# Mutations in a minibinder against YtrA

The target is the HTH-type transcriptional repressor YtrA from unclassified Bacillota.

Target sequence: MRLLNIIIANTADPPIYRQIADQIKTAVFRGEIKPGELLPSVRMLANELQISVITTRKAYEELEQEGLIVSLPGKGTFISSKSPELLNEARFNAVEERVCETIAFAKRMGVGREKLKEIINFFMEDENR

Starting binder sequence: FDEEEYERLKKIYERSMRRAQRIKAFLVAHVREEMEEAEGDEERREKLERRLERVIEFSAERMRSKTELYGRLLQREIEESQ

Predicted starting complex, target first:
């Protein structure tokens, strides 16, 4: 079983299941876990992180929908061997989703397109902020 | 020929394309709402029309990129099985 160094922030954003999925994607991207490696079961990971099985399953389902993990009956859950090109696509998808969520949130809070662009541009102009 | 893996890749592609279509719809709707708010401001509406064109072009490029990626992966699966 591969030990995952996952740190959960008790915040409303992002939700815990997304924190888990994003950290697994990051670990694969950095080469900390490799294609073909066995991941802990949903139950084992939930116990390790002291969170619900439902939350942990949701994280694994997101990864499976992206093609990054595959569940083999009777054998467990593994990092997909197809991962290099799929990982790059999954990273872009994840960023795009978060940008869309940010745009929607800004609109709910009454922050218009131009003001949102000003905020983002300011933050991006200072990488050491 | 690994039909299970081929079908798995096809489903992942279909989900990825549905995601791209949802993002396109979101971006288009967002721009159109601003165009409604700019009623009577011809300069602003023209700028938003150009933005809508860029959104459509960006979305088409993203969908093409996905089709090319998954097309290569599906073809590779067929070739490796033969």

All structures and effects described here are computed, and none has been confirmed by experiment.

## Contacts along both binder helices

The complex formed with I23E+V31I+E34Y+L73K is likely far looser than with the parent sequence, initially the starting binder. The mutant cannot be placed reliably on the target. In the parent, binder Ile23 and Leu73 rest against target Cys100 and Leu86, while binder Glu34 pairs with target Arg113, which binder Val31 only grazes. Charging the hydrophobic positions and removing the salt bridge could each be costly.

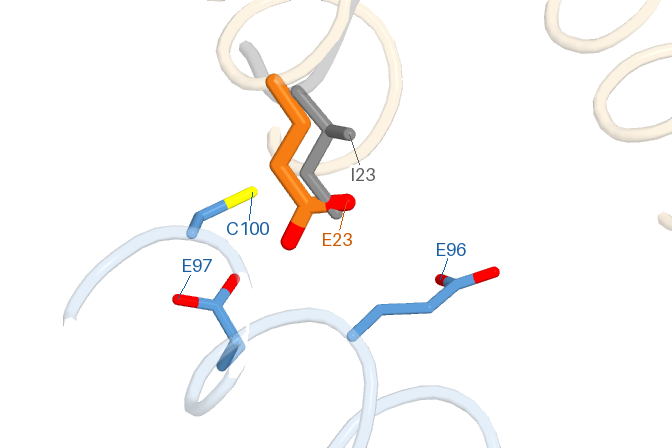
I23E overlaid on the parent's pose near target Glu96, Glu97 and Cys100, with the old side chain gray, the new one orange and target residues blue. Throughout, dashed lines are the polar contacts of just the one model drawn; only those that persist from model to model count as bonds in the text.

Owing to L73E alone, the predicted complex weakens greatly, and no dependable binding mode emerges. A carboxylate is probably a poor substitute for leucine against target Leu86, especially beside the target's acidic Glu85.

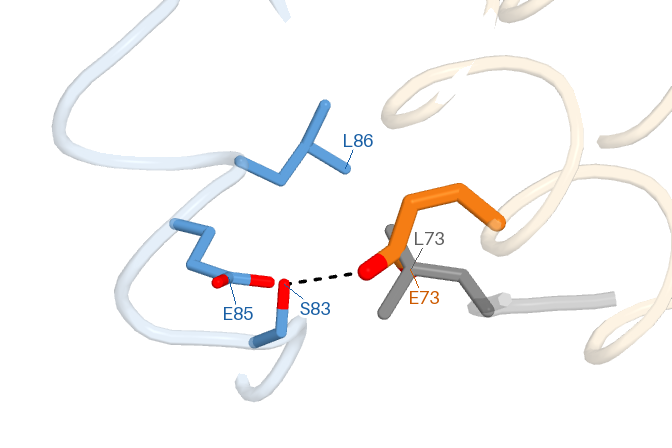
L73E with target Ser83, Glu85 and Leu86.

For R19G+H30V+E33D+R51T, predicted binding is much lower, and the binder's position is uncertain. In the parent, binder Arg19 pairs with target Glu66 and Glu97, and binder Glu33 with target Lys107. Binder His30 and Arg51 lie against target Ile103 and Arg113, respectively. Glycine removes the charge at 19 and may destabilize helix 1, but the cause cannot be assigned to one mutation.

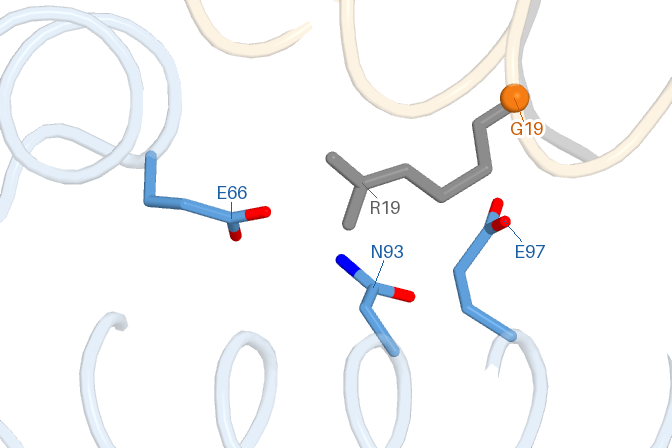
R19G overlaid on the parent's pose near target Glu66, Asn93 and Glu97.

Binding with R62L is predicted to worsen sharply, leaving no trustworthy model of the complex. From helix 2, binder Arg62 forms salt bridges with target Glu89 and Glu96 and a hydrogen bond with target Asn93. Leucine can make none of these, which suggests that this acidic surface needs a polar, positive partner.

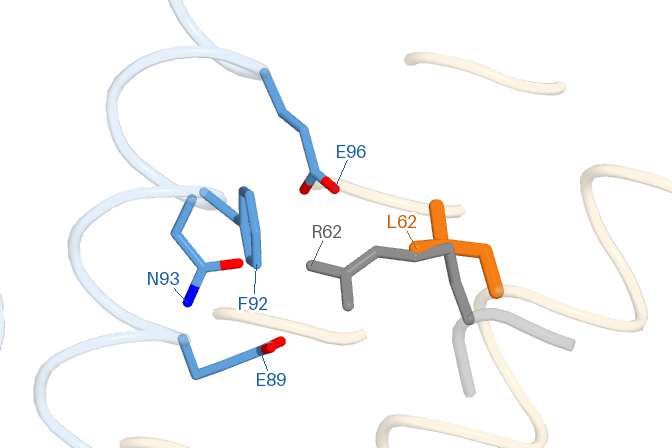
R62L with target Glu89, Phe92, Asn93 and Glu96.

## The target surface around Glu96 and Glu97

The complex formed with I23R is likely tighter than with the parent sequence. Where isoleucine meets only target Cys100, arginine keeps that contact, adds salt bridges to target Glu96 and Glu97, and hydrogen-bonds to target Asn93. Binder Leu27 also settles against Cys100, while binder Arg19 stops resting on Asn93. Arginine probably suits the site because its aliphatic stem preserves packing while its charged tip reaches the acids. This mutant becomes the parent sequence.

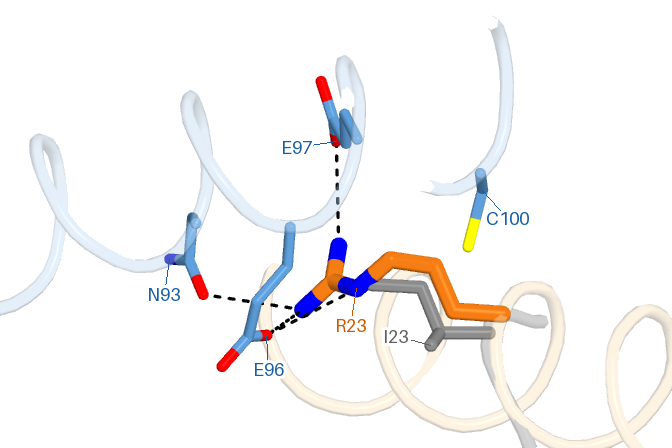
I23R with target Asn93, Glu96, Glu97 and Cys100.

Owing to R15Q+R23H, the modelled complex weakens considerably. Binder Gln15 still touches target Gln65 but lacks the arginine's hydrogen bond. Binder His23 stays against target Glu96, Glu97 and Cys100 and hydrogen-bonds to Glu97, yet loses the salt bridges and the bond to target Asn93. A shorter, largely neutral side chain at 23 plausibly explains much of the decline, although it is not tested alone.

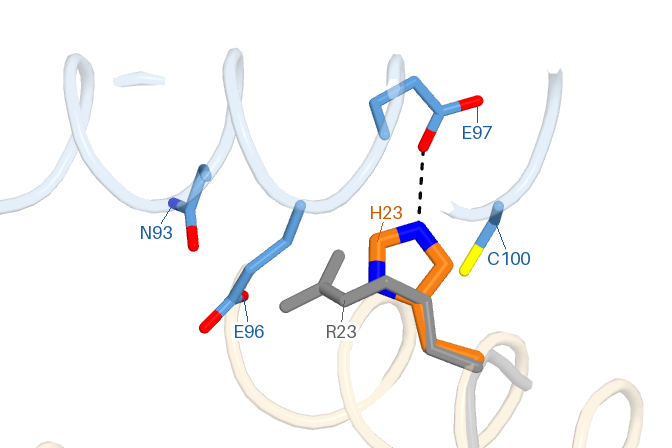
R23H with target Asn93, Glu96, Glu97 and Cys100.

## The target's Lys82–Glu89 stretch and the Gly67 loop

For L73R, expected binding is much lower. The parent's leucine contacts target Glu85 and Leu86, and arginine retains only Leu86. Nearby salt bridges also disappear, from binder Glu5 to target Lys82 and from binder Arg76 to target Glu85. Since glutamate fares badly here too, position 73 appears to need a hydrophobic side chain.

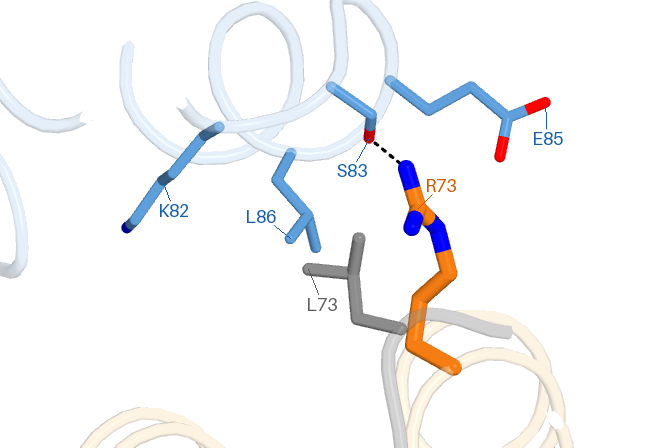
L73R with target Lys82, Ser83, Glu85 and Leu86.

Binding with E77Y worsens in the prediction. Binder Glu77 forms a salt bridge with target Lys82, whereas tyrosine finds no lasting partner. A new bridge between binder Arg15 and target Glu62 apparently fails to compensate.

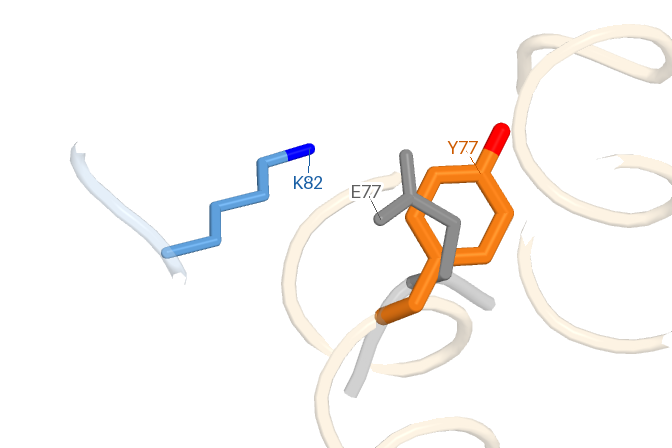
E77Y with target Lys82.

The complex formed with E33G+K66I is likely much looser than the parent's. Binder Gly33 gives up the salt bridge to target Lys107. Binder Ile66 only brushes target Glu89, losing the lysine's salt bridge there and its hydrogen bond to target Asn93. Binder Arg19 also loses its pairing with target Glu97. The missing ion pairs probably contribute, but the two mutations cannot be separated.

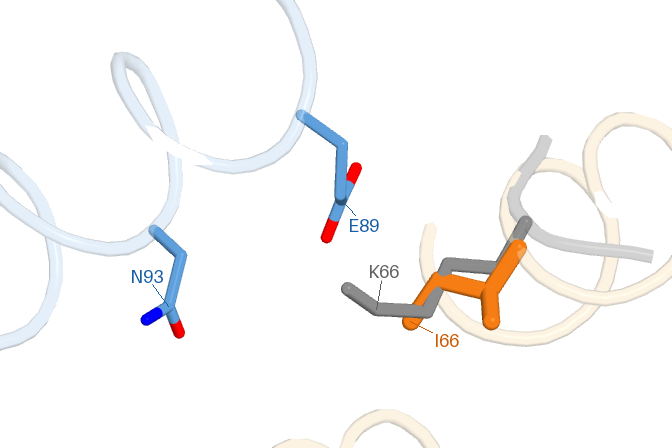
K66I with target Glu89 and Asn93.

With L9I+R44E, the predicted complex stays about as stable as before. Binder Ile9 makes less contact with target Lys82 than leucine does, while position 44, previously without a steady partner, gains a salt bridge to target Arg113. The effects may cancel, or both may be small. Neither mutation is carried forward.

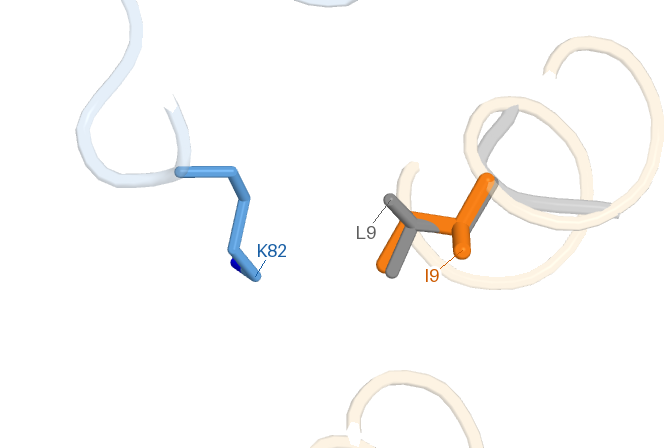
L9I with target Lys82.

For I12Y, modelled binding is far lower. Binder Ile12 fits against target Gln65, Glu66 and Gly67, and tyrosine loses the Glu66 contact. That modest change hardly explains so large a drop, although the ring may be too bulky where helix 1 approaches the target loop.

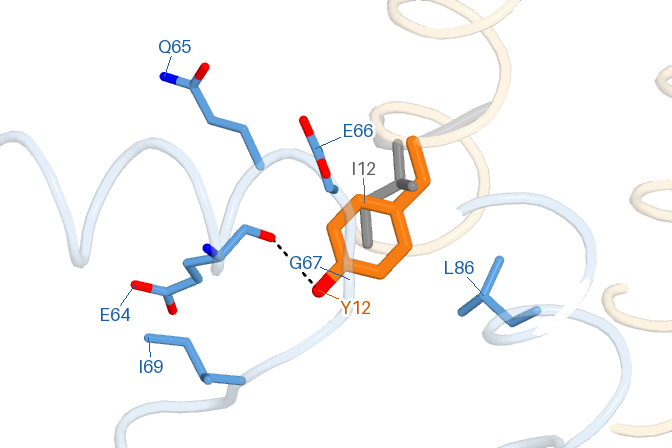
I12Y with target Glu64, Gln65, Glu66, Gly67, Ile69 and Leu86.

Binding with L69E is expected to worsen greatly, and the mutant has no reliable docked position. Binder Leu69 lies against target Glu89, with target Glu85 close by. Glutamate probably exchanges useful packing for repulsion from these acids.

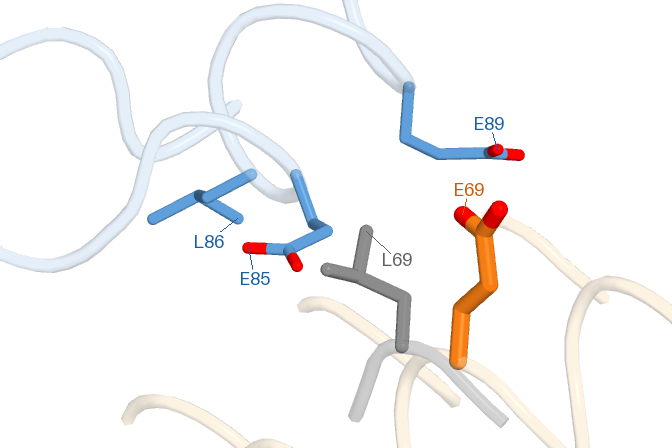
L69E with target Glu85, Leu86 and Glu89.

## Central and flanking contacts of the binder helices

The complex formed with R19N+F26Y+L69Q+Y70D is likely far looser than the parent's, and its geometry is unresolved. In the parent, binder Arg19 pairs with target Glu97, and binder Phe26 covers target Cys100, Ile103 and Ala104. Binder Leu69 and Tyr70 meet target Glu89 and Leu86, respectively. Removing a positive charge while making these packing residues more polar may be too disruptive, though individual contributions are unknown.

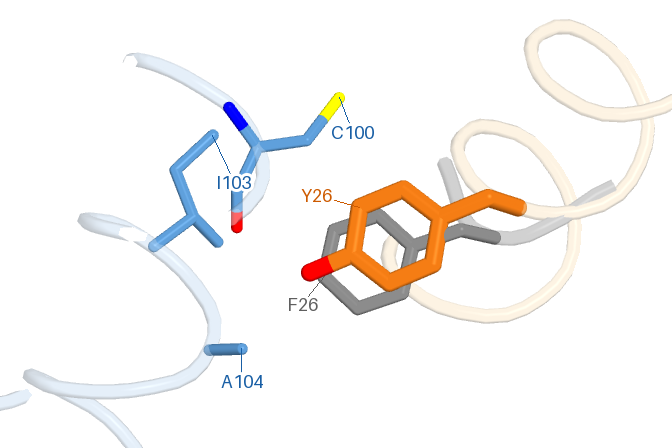
F26Y overlaid on the parent's pose near target Cys100, Ile103 and Ala104.

Owing to R8K+R19H, the computed complex weakens substantially. Binder Arg8 rests on target Val70 and binder Arg19 pairs with target Glu97, but neither replacement holds a steady contact. Binder Arg15 gains a salt bridge to target Glu66 without rescuing the mutant. Arginine's reach may matter at either position or both.

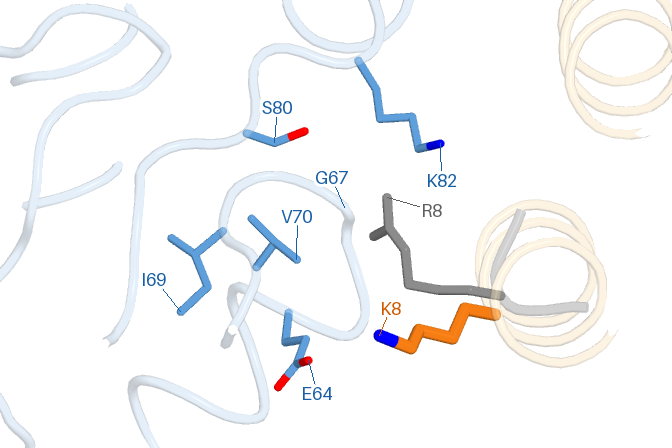
R8K with target Glu64, Gly67, Ile69, Val70, Ser80 and Lys82.

For E77W, predicted binding is lower. Tryptophan makes only glancing contact with target Lys82, and the salt bridge is lost. Together with E77Y, this suggests that aromatic surface cannot replace the negative charge at binder position 77.

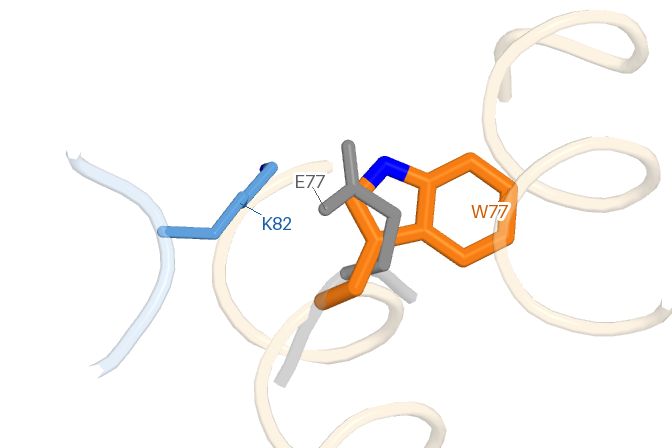
E77W with target Lys82.

Binding with R15K+L27V is predicted to worsen. Binder Lys15 remains against target Gln65 without the hydrogen bond, and the shorter Val27 scarcely reaches target Cys100. Both substitutions are conservative, but each thins a contact, and either could be responsible.

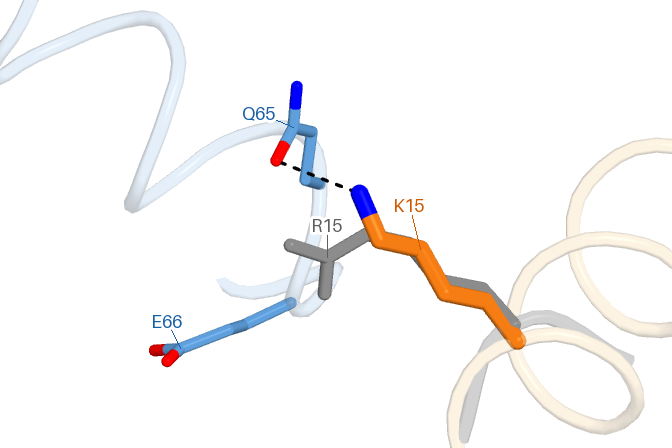
R15K with target Gln65 and Glu66.

The complex formed with F58Y+M63K is likely tighter than the parent's. Binder Phe58 only skims target Glu96, whereas tyrosine lies against it and donates a hydrogen bond. Neither methionine nor lysine at 63 contacts the target consistently, though binder Lys66 now also leans on target Glu89. The tyrosine hydroxyl is the most direct explanation, but an indirect effect of Lys63 remains possible. Both mutations enter the parent sequence.

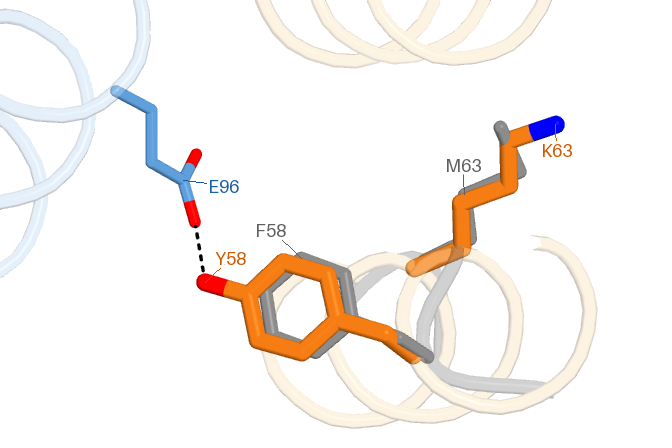
F58Y+M63K with target Glu96.

Owing to I12V+R15F+S16D+R51V, the predicted complex strengthens. Binder Val12 keeps contact with target Glu66 and Gly67 but leaves Gln65, which binder Phe15 only brushes. The former hydrogen bond from position 15 is therefore dispensable in this combination. Binder Asp16 gains a hydrogen bond to target Asn93, despite sitting near the like-charged target Glu89. Binder Val51 removes a positive charge close to target Arg113 and Lys117.

Elsewhere, binder Arg8 hydrogen-bonds to the backbone of target Gly67, binder Arg19 switches from target Glu97 to Glu66, and binder Glu33 loses its bridge to target Lys107. Reduced repulsion and the new hydrogen bonds may outweigh the losses, but no mutation can be credited individually. All four are carried forward.

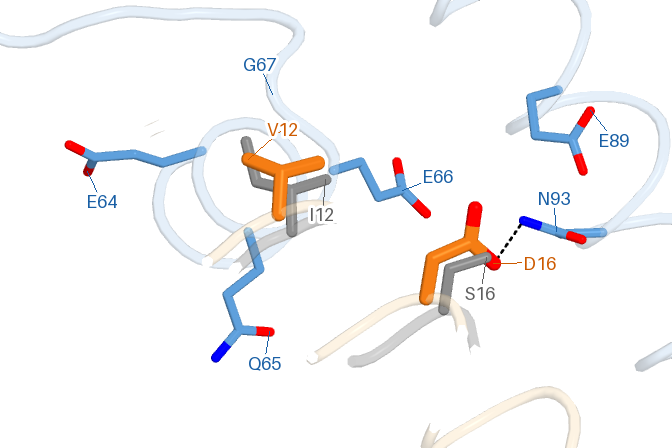
I12V+S16D with target Glu64, Gln65, Glu66, Gly67, Glu89 and Asn93.

For K66P, expected binding is far lower, with no credible placement of the binder. Proline cannot reproduce the lysine's salt bridge to target Glu89 or its hydrogen bond to target Asn93, and it probably distorts helix 2 as well.

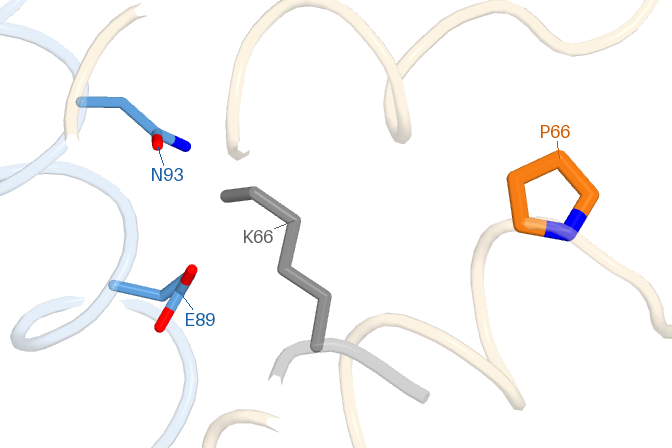
K66P overlaid on the parent's pose near target Glu89 and Asn93.

## The interface as a whole

The best design carries I12V+R15F+S16D+I23R+R51V+F58Y+M63K. It has a confidently modelled interface and is predicted to bind far better than the starting binder.

Final binder sequence: FDEEEYERLKKVYEFDMRRAQRRKAFLVAHVREEMEEAEGDEERREKLERVLERVIEYSAERKRSKTELYGRLLQREIEESQ

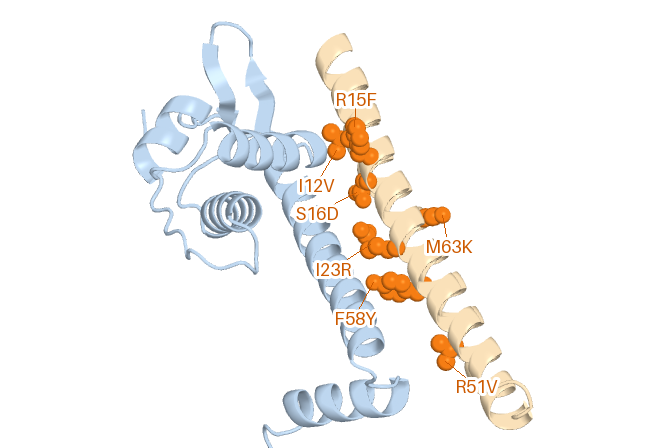
The final complex, with the target pale blue, the binder pale orange and side chains that differ from the start shown as orange spheres.

The predictions favor long, positive side chains and hydrogen-bond donors facing target Glu89, Asn93, Glu96 and Glu97. Binder Arg23 and Arg62 have the clearest support, joined by Lys66 and Tyr58, with Arg19 reaching target Glu66. Toward the ends of the interface, acidic binder residues meet basic target residues: Glu5 and Glu77 pair with Lys82, Glu37 with Lys107, and Glu34 with Arg113. Of these, only Glu77 is tested alone.

Hydrophobic packing is favored at binder Leu69 and Leu73, over the target's Glu85–Glu89 stretch. The best design also keeps Tyr70 against target Leu86, Phe26 and Leu27 around target Cys100, and a compact aliphatic residue at 12 beside target Gly67.

The predictions argue against either charge at binder position 73, an acid at 69, aromatic rings at 12 or 77, proline at 66, and replacing Arg62 with a hydrophobic residue.